# Shaping a minibinder against a Rhodobacterales protein phosphatase

A phenylalanine sits on a loop of this Rhodobacterales protein phosphatase, just after an arginine and an aspartate, placing an aromatic surface beside charges of both signs. A 64-residue minibinder with three helices is modelled against this site.

Target sequence: MPEFNIHALPLLAGQLALSPLPGRTRHYAADLPRLLAWRPDLVITLCEAHELERKGAGTLGEDLAAAGISWRHFPIRDFTAPAEDAGWRALSGEALAILQGGGKVLVHCFGGCGRSGMAALRLMIEAGEPAEAALPRLRAVRPCAVETASQMTWAEAT

Starting binder: GLTQAEEDAIYRKMEEARDDYYLQRAEEGGSDDENMAELLEFFKENFTPAEYELFQELWEELNQ

A model of the two together, with the target as the first chain:
């Protein structure tokens, strides 16, 4: 059975993690419990809706809410960066407040690499970590983090 | 640059190929780790020459 892994690092007083989409390998029912067992306070989904639906993960937000977990959907086209960050700033403020309080935030996309790495890196920099320190620390737990130059540029444009 | 139709088509192909890449690695007992060079080689192996030309143009735009 393919393994569903969560890649976590400390940030502020809490934990920030990256993962693939639960259901990426067509095992949503097996993957979701592993995500829930990590006990996030907030899950941010960066996949577009069709990516979730194609993998049987279309109920992810409802399933998280049923488990008492806050869910936010911030869809980004694969390999790209957001065109602007107006909606991101409110979301990142919520995530950073949770982390500052010792809570757990999980970000995911399809692979848990490009879009998730971009978002995680941006959160680390917004938390005050210099980019030259943040990127190696992130890649130590998720070597594939940040896939395109457009993603790197957006993450550093705080 | 790519037309909107060309861009949509190659994004769909990239999504399908990435899906296949992850599924193949899982079936082979591979880790959750991704190597970007391996992923790009998988695209090259699984796209037609015409698709690969569109992919290369898009990839250069994404990496400017």
């Amino acid at each position: 059975m393919p393994e569903f892994n969560i890649h976590a690092l400390p940030l502020l007083a809490g934990q920030l993690a990256l993962s693939p989409l639960p259901g990426r390998t067509r095992h949503y029912a097996a993957d979701l419990p592993r995500l829930l067992a990590w006990r996030p306070d907030l899950v941010i989904t960066l996949c577009e809706a069709h990516e979730l639906e194609r993998k049987g993960a279309g109920t992810l937000g409802e399933d998280l809410a049923a488990a008492g977990i806050s869910w936010r959907h911030f869809p980004i086209r694969d390999f790209t960066a957001p065109a602007e960050d107006a909606g991101w700033r409110a979301l990142s403020g919520e995530a950073l407040a949770i982390l500052q309080g010792g809570g757990k935030v999980l970000v995911h996309c399809f692979g848990g690499c490009g879009r998730s790495g971009m978002a995680a890196l941006r959160l680390m920099i917004e938390a005050g970590e210099p980019a030259e320190a943040a990127l190696p620390r992130l890649r130590a737990v998720r070597p594939c983090a940040v896939e395109t130059a457009s993603q790197m540029t957006w993450a550093e444009a705080t | 640059g790519l037309t909107q139709a060309e861009e949509d088509a190659i994004y769909r192909k990239m999504e399908e190929a990435r899906d296949d890449y992850y599924l193949q690695r899982a079936e082979e007992g591979g880790s959750d780790d991704e190597n970007m060079a391996e992923l790009l080689e998988f695209f090259k192996e699984n796209f037609t020459p015409a698709e690969y030309e569109l992919f290369q143009e898009l990839w250069e735009e994404l990496n400017q």

All structures and binding changes described here are a computational model's predictions, not experimental observations.

That phenylalanine is target F79, surrounded at the start by binder M14, R18, L39, F43 and W59. Each round makes substitutions in the working design, the best binder so far, and is judged against it.

## The helical faces

Round 1 tries E7F/Y22K/L23F, and predicted affinity decreases sharply. Binder Y22 originally lies against target R24, F110 and G111, while binder E7 and L23 only graze the surface. The variant cannot be placed reliably, so its contacts are unknown. A lysine near target R24 could be repelled, but the new phenylalanines may share the blame.

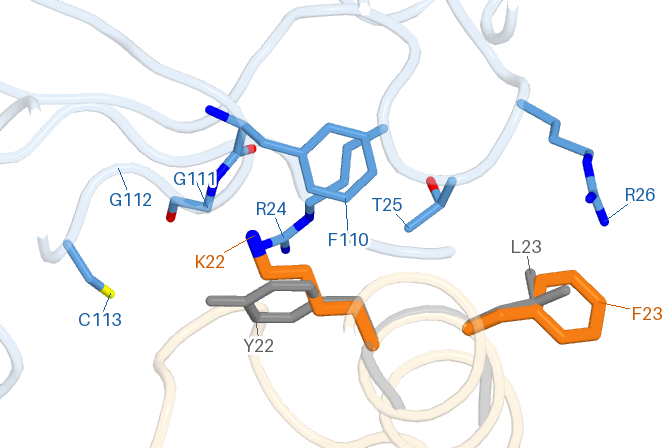
Y22K/L23F overlaid on the earlier pose near target R24, R26 and F110, with old side chains gray, new ones orange and target residues blue. Throughout, dashed lines are the polar contacts of just the one model drawn; only those that persist from model to model count as bonds in the text.

Round 2 makes M36S/F43D, which is predicted to be very damaging. In the working design, binder M36 rests on target E147 and binder F43 on target F79. The model finds no dependable arrangement for the variant, plausibly because small polar side chains strip helix 2 of its hydrophobic packing.

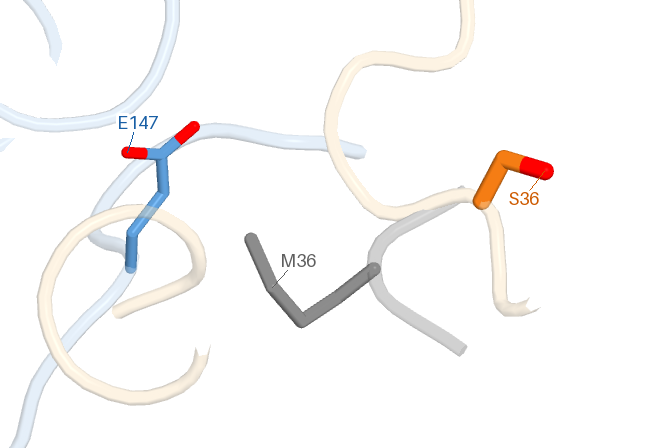
M36S overlaid on the earlier pose, beside target E147.

With Q4R/Y11D/L62M, round 3 is much less likely to bind, by the model. Binder Y11 normally covers target R77 and T80, and binder L62 meets target T80 and T148. No clear binding mode emerges. Losing the aromatic ring, reshaping the leucine or bringing an arginine toward target R77 could each contribute.

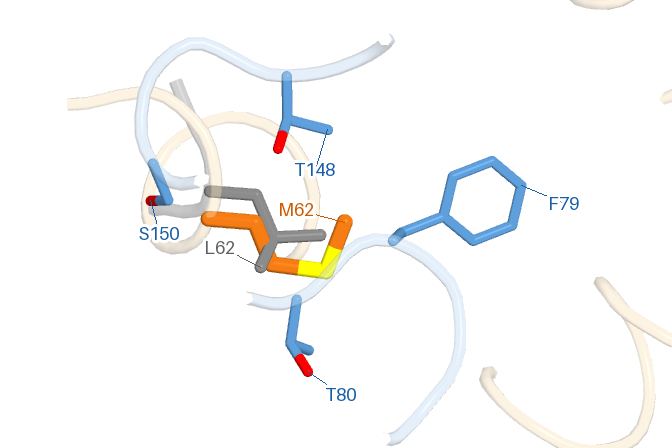
L62M overlaid on the earlier pose, near target T80, T148 and S150.

Round 4 introduces D19K/N35D/P49A and is expected to reduce affinity greatly. Binder D19 had formed a salt bridge with target K55 and touched target F110. The binder now sits differently, with K19 near the like charge of target R142. Binder positions 35 and 49 make little or no contact, so the charge reversal is the likeliest cause, though it is not tested alone.

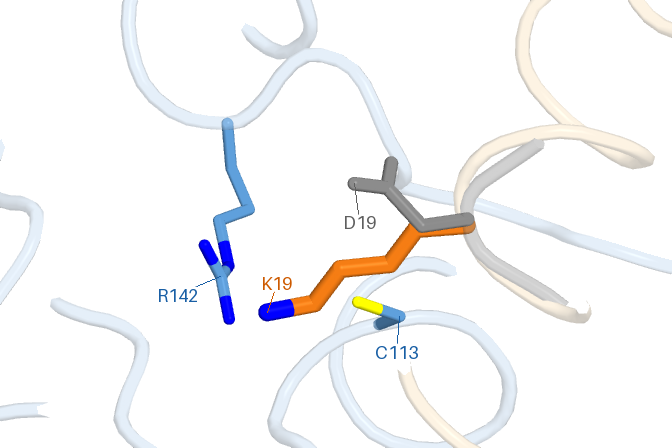
D19K near target C113 and R142, with the old binder overlaid on the new pose.

## The charged surfaces of the site

In round 5, E15S/D33Q increases predicted affinity. Binder E15 had a salt bridge to target R54 and a hydrogen bond to target H50, but lay close to the acidic target E48. Serine only skims this area. Binder Q33 replaces a salt bridge to target R142 with a hydrogen bond and adds contact with target P143. Relief of repulsion and extra packing may outweigh the lost ion pairs. Both substitutions enter the working design.

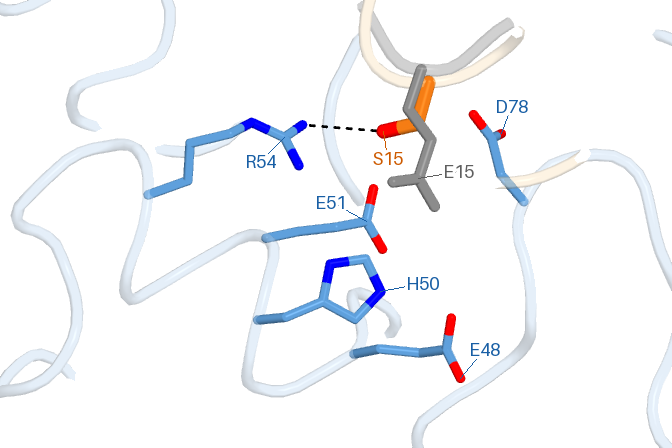
E15S among target E48, H50, E51, R54 and D78.

Round 6 tests L23E/N63R, and predicted affinity falls steeply. Binder E23 exchanges leucine's packing against target T25 and R26 for a salt bridge to the latter. Binder R63 loses asparagine's hydrogen bond to the target A149 backbone, and neighbouring L62 loses its packing on target T80 and T148. The new ion pair apparently cannot pay for these losses.

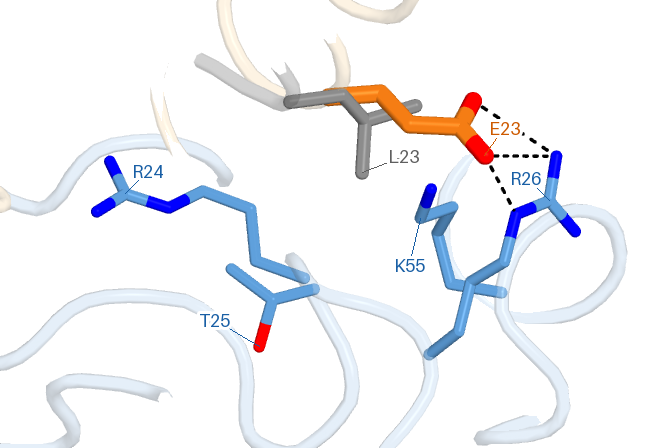
L23E beside target R24, T25, R26 and K55.

R18W/D32L, in round 7, is predicted to be severely damaging. Binder R18 had paired with target D78 and E147 while lying against target F79 and F110, and binder D32 had bonded to target H7 and R142. The variant has no trustworthy placement, perhaps because hydrophobic side chains cannot satisfy those polar partners.

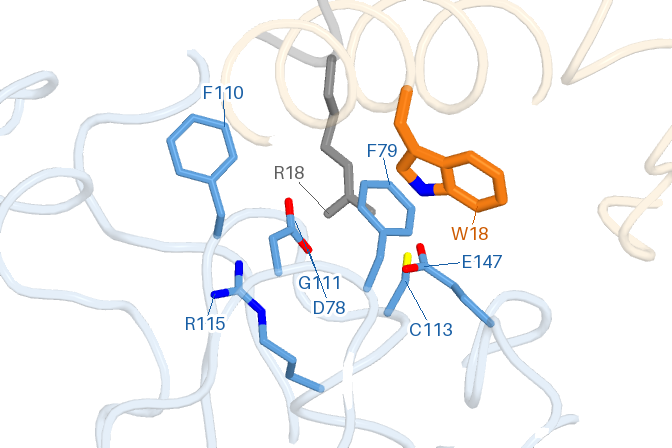
R18W among target D78, F79, F110 and E147.

Round 8 brings Y11R/E34D, which is expected to reduce affinity markedly. Binder R11 gains a hydrogen bond to the target D78 backbone, but loses tyrosine's contact with target T80 and puts positive charge against target R77. Binder D34 still touches target C113 and C144 while withdrawing from target E147. That change looks mild, making position 11 the stronger suspect.

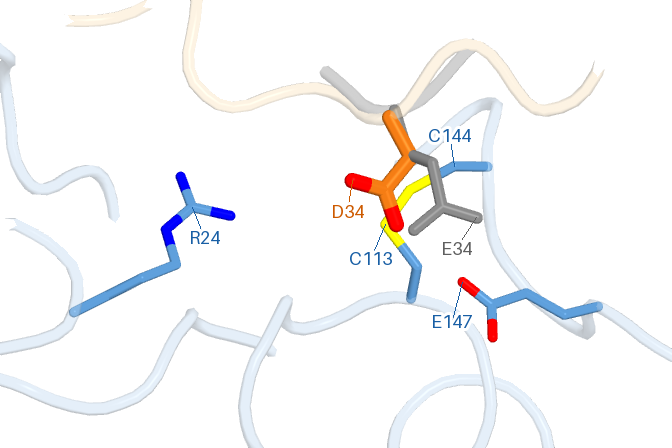
E34D near target C113, C144 and E147.

## Helix 1 and the surface around target F110

Round 9 makes Q4A/Y22M and is expected to enhance affinity. Binder A4 gives up a glancing contact with target R77. Binder M22 only brushes target R24, where tyrosine had packed against target R24 and F110. Elsewhere, binder Q33 gains a hydrogen bond to the target C144 backbone, but the contacts at the substituted positions do not explain the gain. Both substitutions are carried forward.

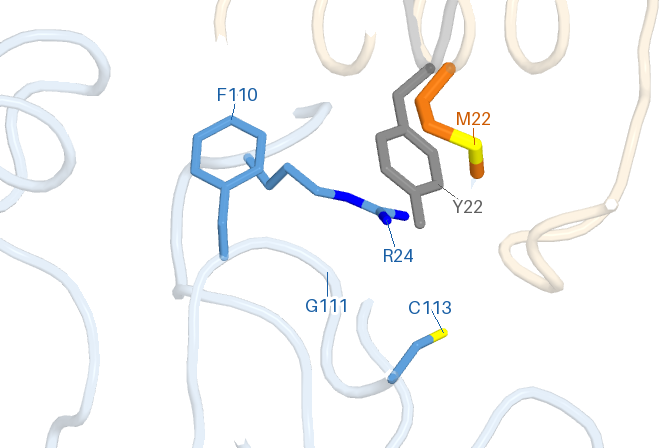
Y22M beside target R24, F110 and G111.

With D19E/L23D/E34V in round 10, the design is more likely to bind, by the model. Binder E19 keeps a salt bridge to target R54 and contact with target F110, despite nearing target E51, while binder D23 takes over the pairing with target K55. Binder V34 settles against target C113 and removes an acid from beside target E147. Binder M22 also now reaches target F110 and G111. Better charge matching is a reasonable reading, though no substitution can be credited alone. All three join the working design.

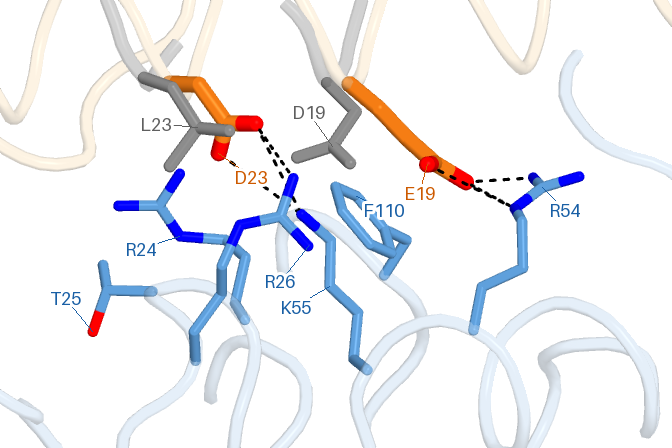
D19E/L23D near target R26, R54, K55 and F110.

Round 11 tries R18Y/E19W, and predicted affinity drops substantially. Binder Y18 retains contact with target F79 but loses the salt bridges to target D78 and E147. Binder W19 leaves target R54 to lie against target R24, F110, G111 and C113, with a hydrogen bond to target D78. The binder shifts and its M22 loses its packing, suggesting that tryptophan displaces a neighbour while the ion pairs go unreplaced.

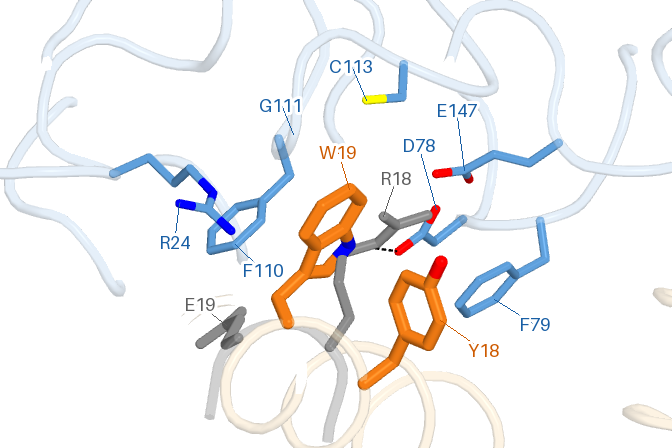
R18Y/E19W among target R24, D78, F79, F110 and E147.

## The end of helix 3 and the middle of helix 1

In round 12, L62W/N63L is predicted to be highly damaging. The working design fastens here through hydrogen bonds from the binder L62 backbone to target S150, and from binder N63 to the target A149 backbone. The model cannot settle on a complex for the variant. Leucine lacks asparagine's polar amide, and tryptophan may be too bulky for this close approach.

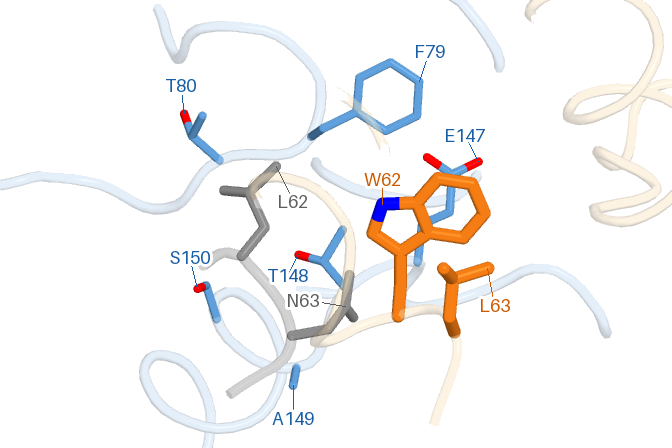
L62W/N63L overlaid on the earlier pose, near target T80, T148, A149 and S150.

Round 13 combines S15R/E19L/Q33D, giving a large decrease in predicted affinity. Binder R15 leans on target H50, and binder D33 regains the salt bridge to target R142 at the cost of glutamine's contacts with target P143 and C144. Binder L19 preserves packing but cannot pair with target R54, which binder D20 and D23 engage instead. These mixed exchanges do not readily explain so large a loss.

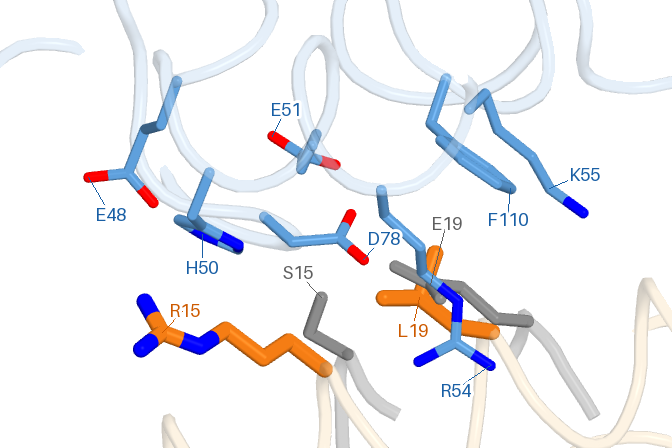
S15R/E19L near target H50, R54, K55 and F110.

W59N/Q64T follows in round 14 and is expected to reduce affinity strongly. Binder W59 had rested on target F79 and T148, whereas binder Q64 hardly reached target A149. Neither replacement holds a lasting contact, and binder M22 slips off target F110 and G111. Loss of the large indole ring probably matters most, despite some new contacts along helix 1.

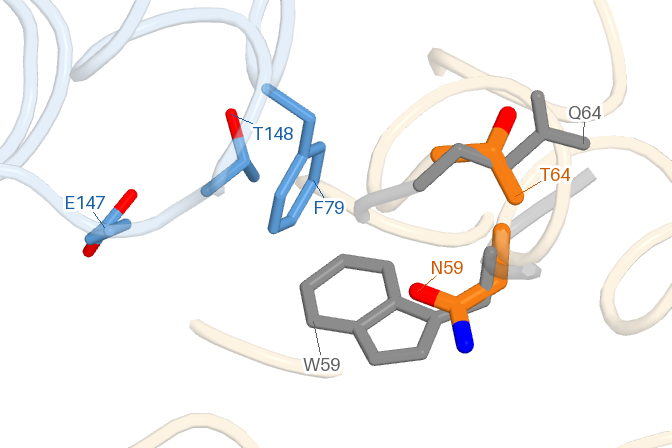
W59N/Q64T with target F79, E147 and T148.

Round 15 tests S15D/E19K, leaving the design far less likely to bind, by the model. No convincing complex is predicted, but the earlier contacts suggest mismatched charges. Binder S15 lies near target E51 and D78, which could repel an aspartate, and lysine would turn binder E19's attraction to target R54 into repulsion.

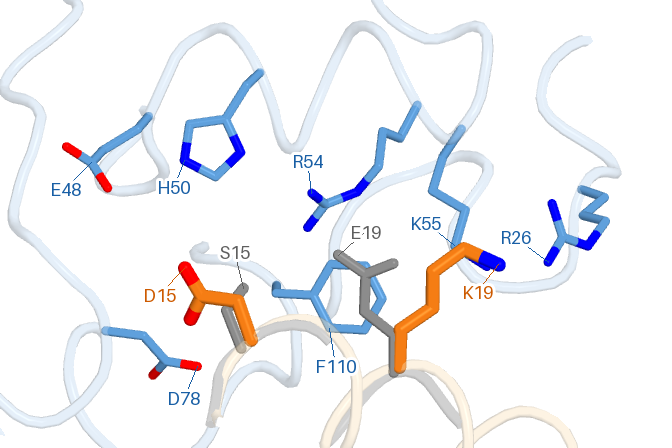
S15D/E19K overlaid on the earlier pose, near target E48, R54, K55 and D78.

## The target loops bearing D78 and C144

Round 16 makes Y11T/R18K, and predicted affinity decreases. Binder K18 preserves the salt bridges to target D78 and E147 and contact with target F79, but no longer reaches target F110. Binder T11 keeps target R77 and loses target T80. Charge alone seems insufficient: the broad, flat groups of arginine and tyrosine may supply packing that smaller replacements lack.

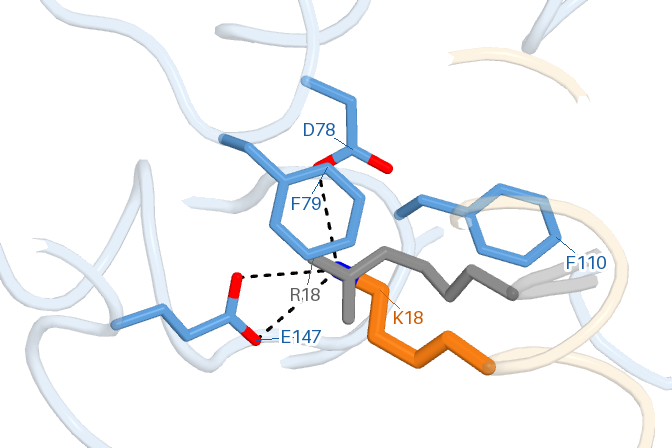
R18K among target D78, F79, F110 and E147.

In round 17, Q33Y/L62T is predicted to be damaging. Binder Y33 contacts target C113, P143 and C144 but lacks glutamine's hydrogen bond to the target backbone. Binder T62 loses the packing against target T80 and the hydrogen bonds to target S150, while binder M22 parts from target F110 and G111. Any of these losses could contribute.

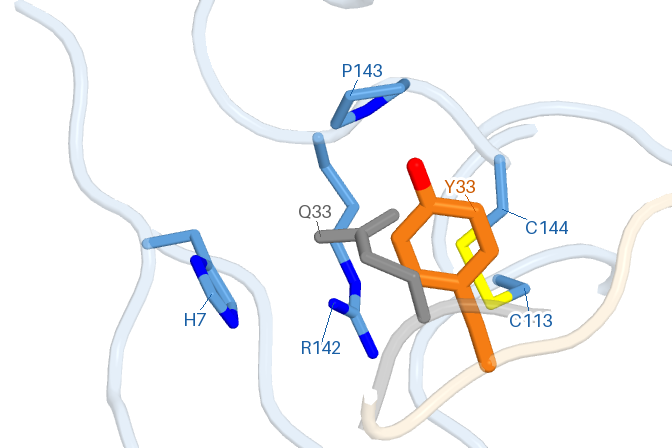
Q33Y beside target C113, R142, P143 and C144.

## The interface as a whole

The best design is the one from round 10. It carries Q4A/E15S/D19E/Y22M/L23D/D33Q/E34V, has a confidently modelled interface and is predicted to bind far better than the start.

Final binder: GLTAAEEDAIYRKMSEAREDYMDQRAEEGGSDQVNMAELLEFFKENFTPAEYELFQELWEELNQ

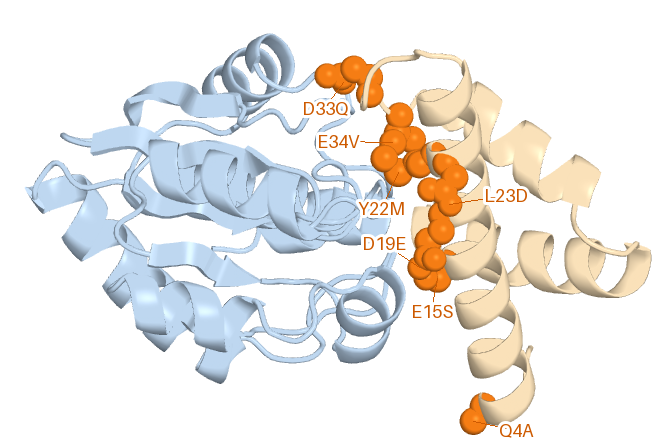
The final complex, with the target pale blue, the binder pale orange and side chains that differ from the start as orange spheres.

Because substitutions always come in groups, preferences at single positions are inferences. The predictions favor a hydrophobic collar around target F79, built from binder M14, L39, F43 and W59, with binder Y11 covering target R77 and T80. They favor arginine at binder position 18, where it both pairs with target D78 and E147 and lies against the nearby aromatic rings. Binder L62 and N63 hold the end of helix 3 against target A149 and S150 through hydrogen bonds involving the backbone.

Around this core, the predictions favor acids at binder positions 19 and 23, specifically E19 and D23, facing target R54 and K55. They also favor a small neutral residue at binder position 15, methionine at 22, a hydrogen-bonding glutamine at 33 and a compact nonpolar residue at 34. They disfavor positive charge at binder positions 11 and 19, bulky aromatics at 18 and 19, polar replacements in the collar, and new salt bridges that come at the expense of established packing.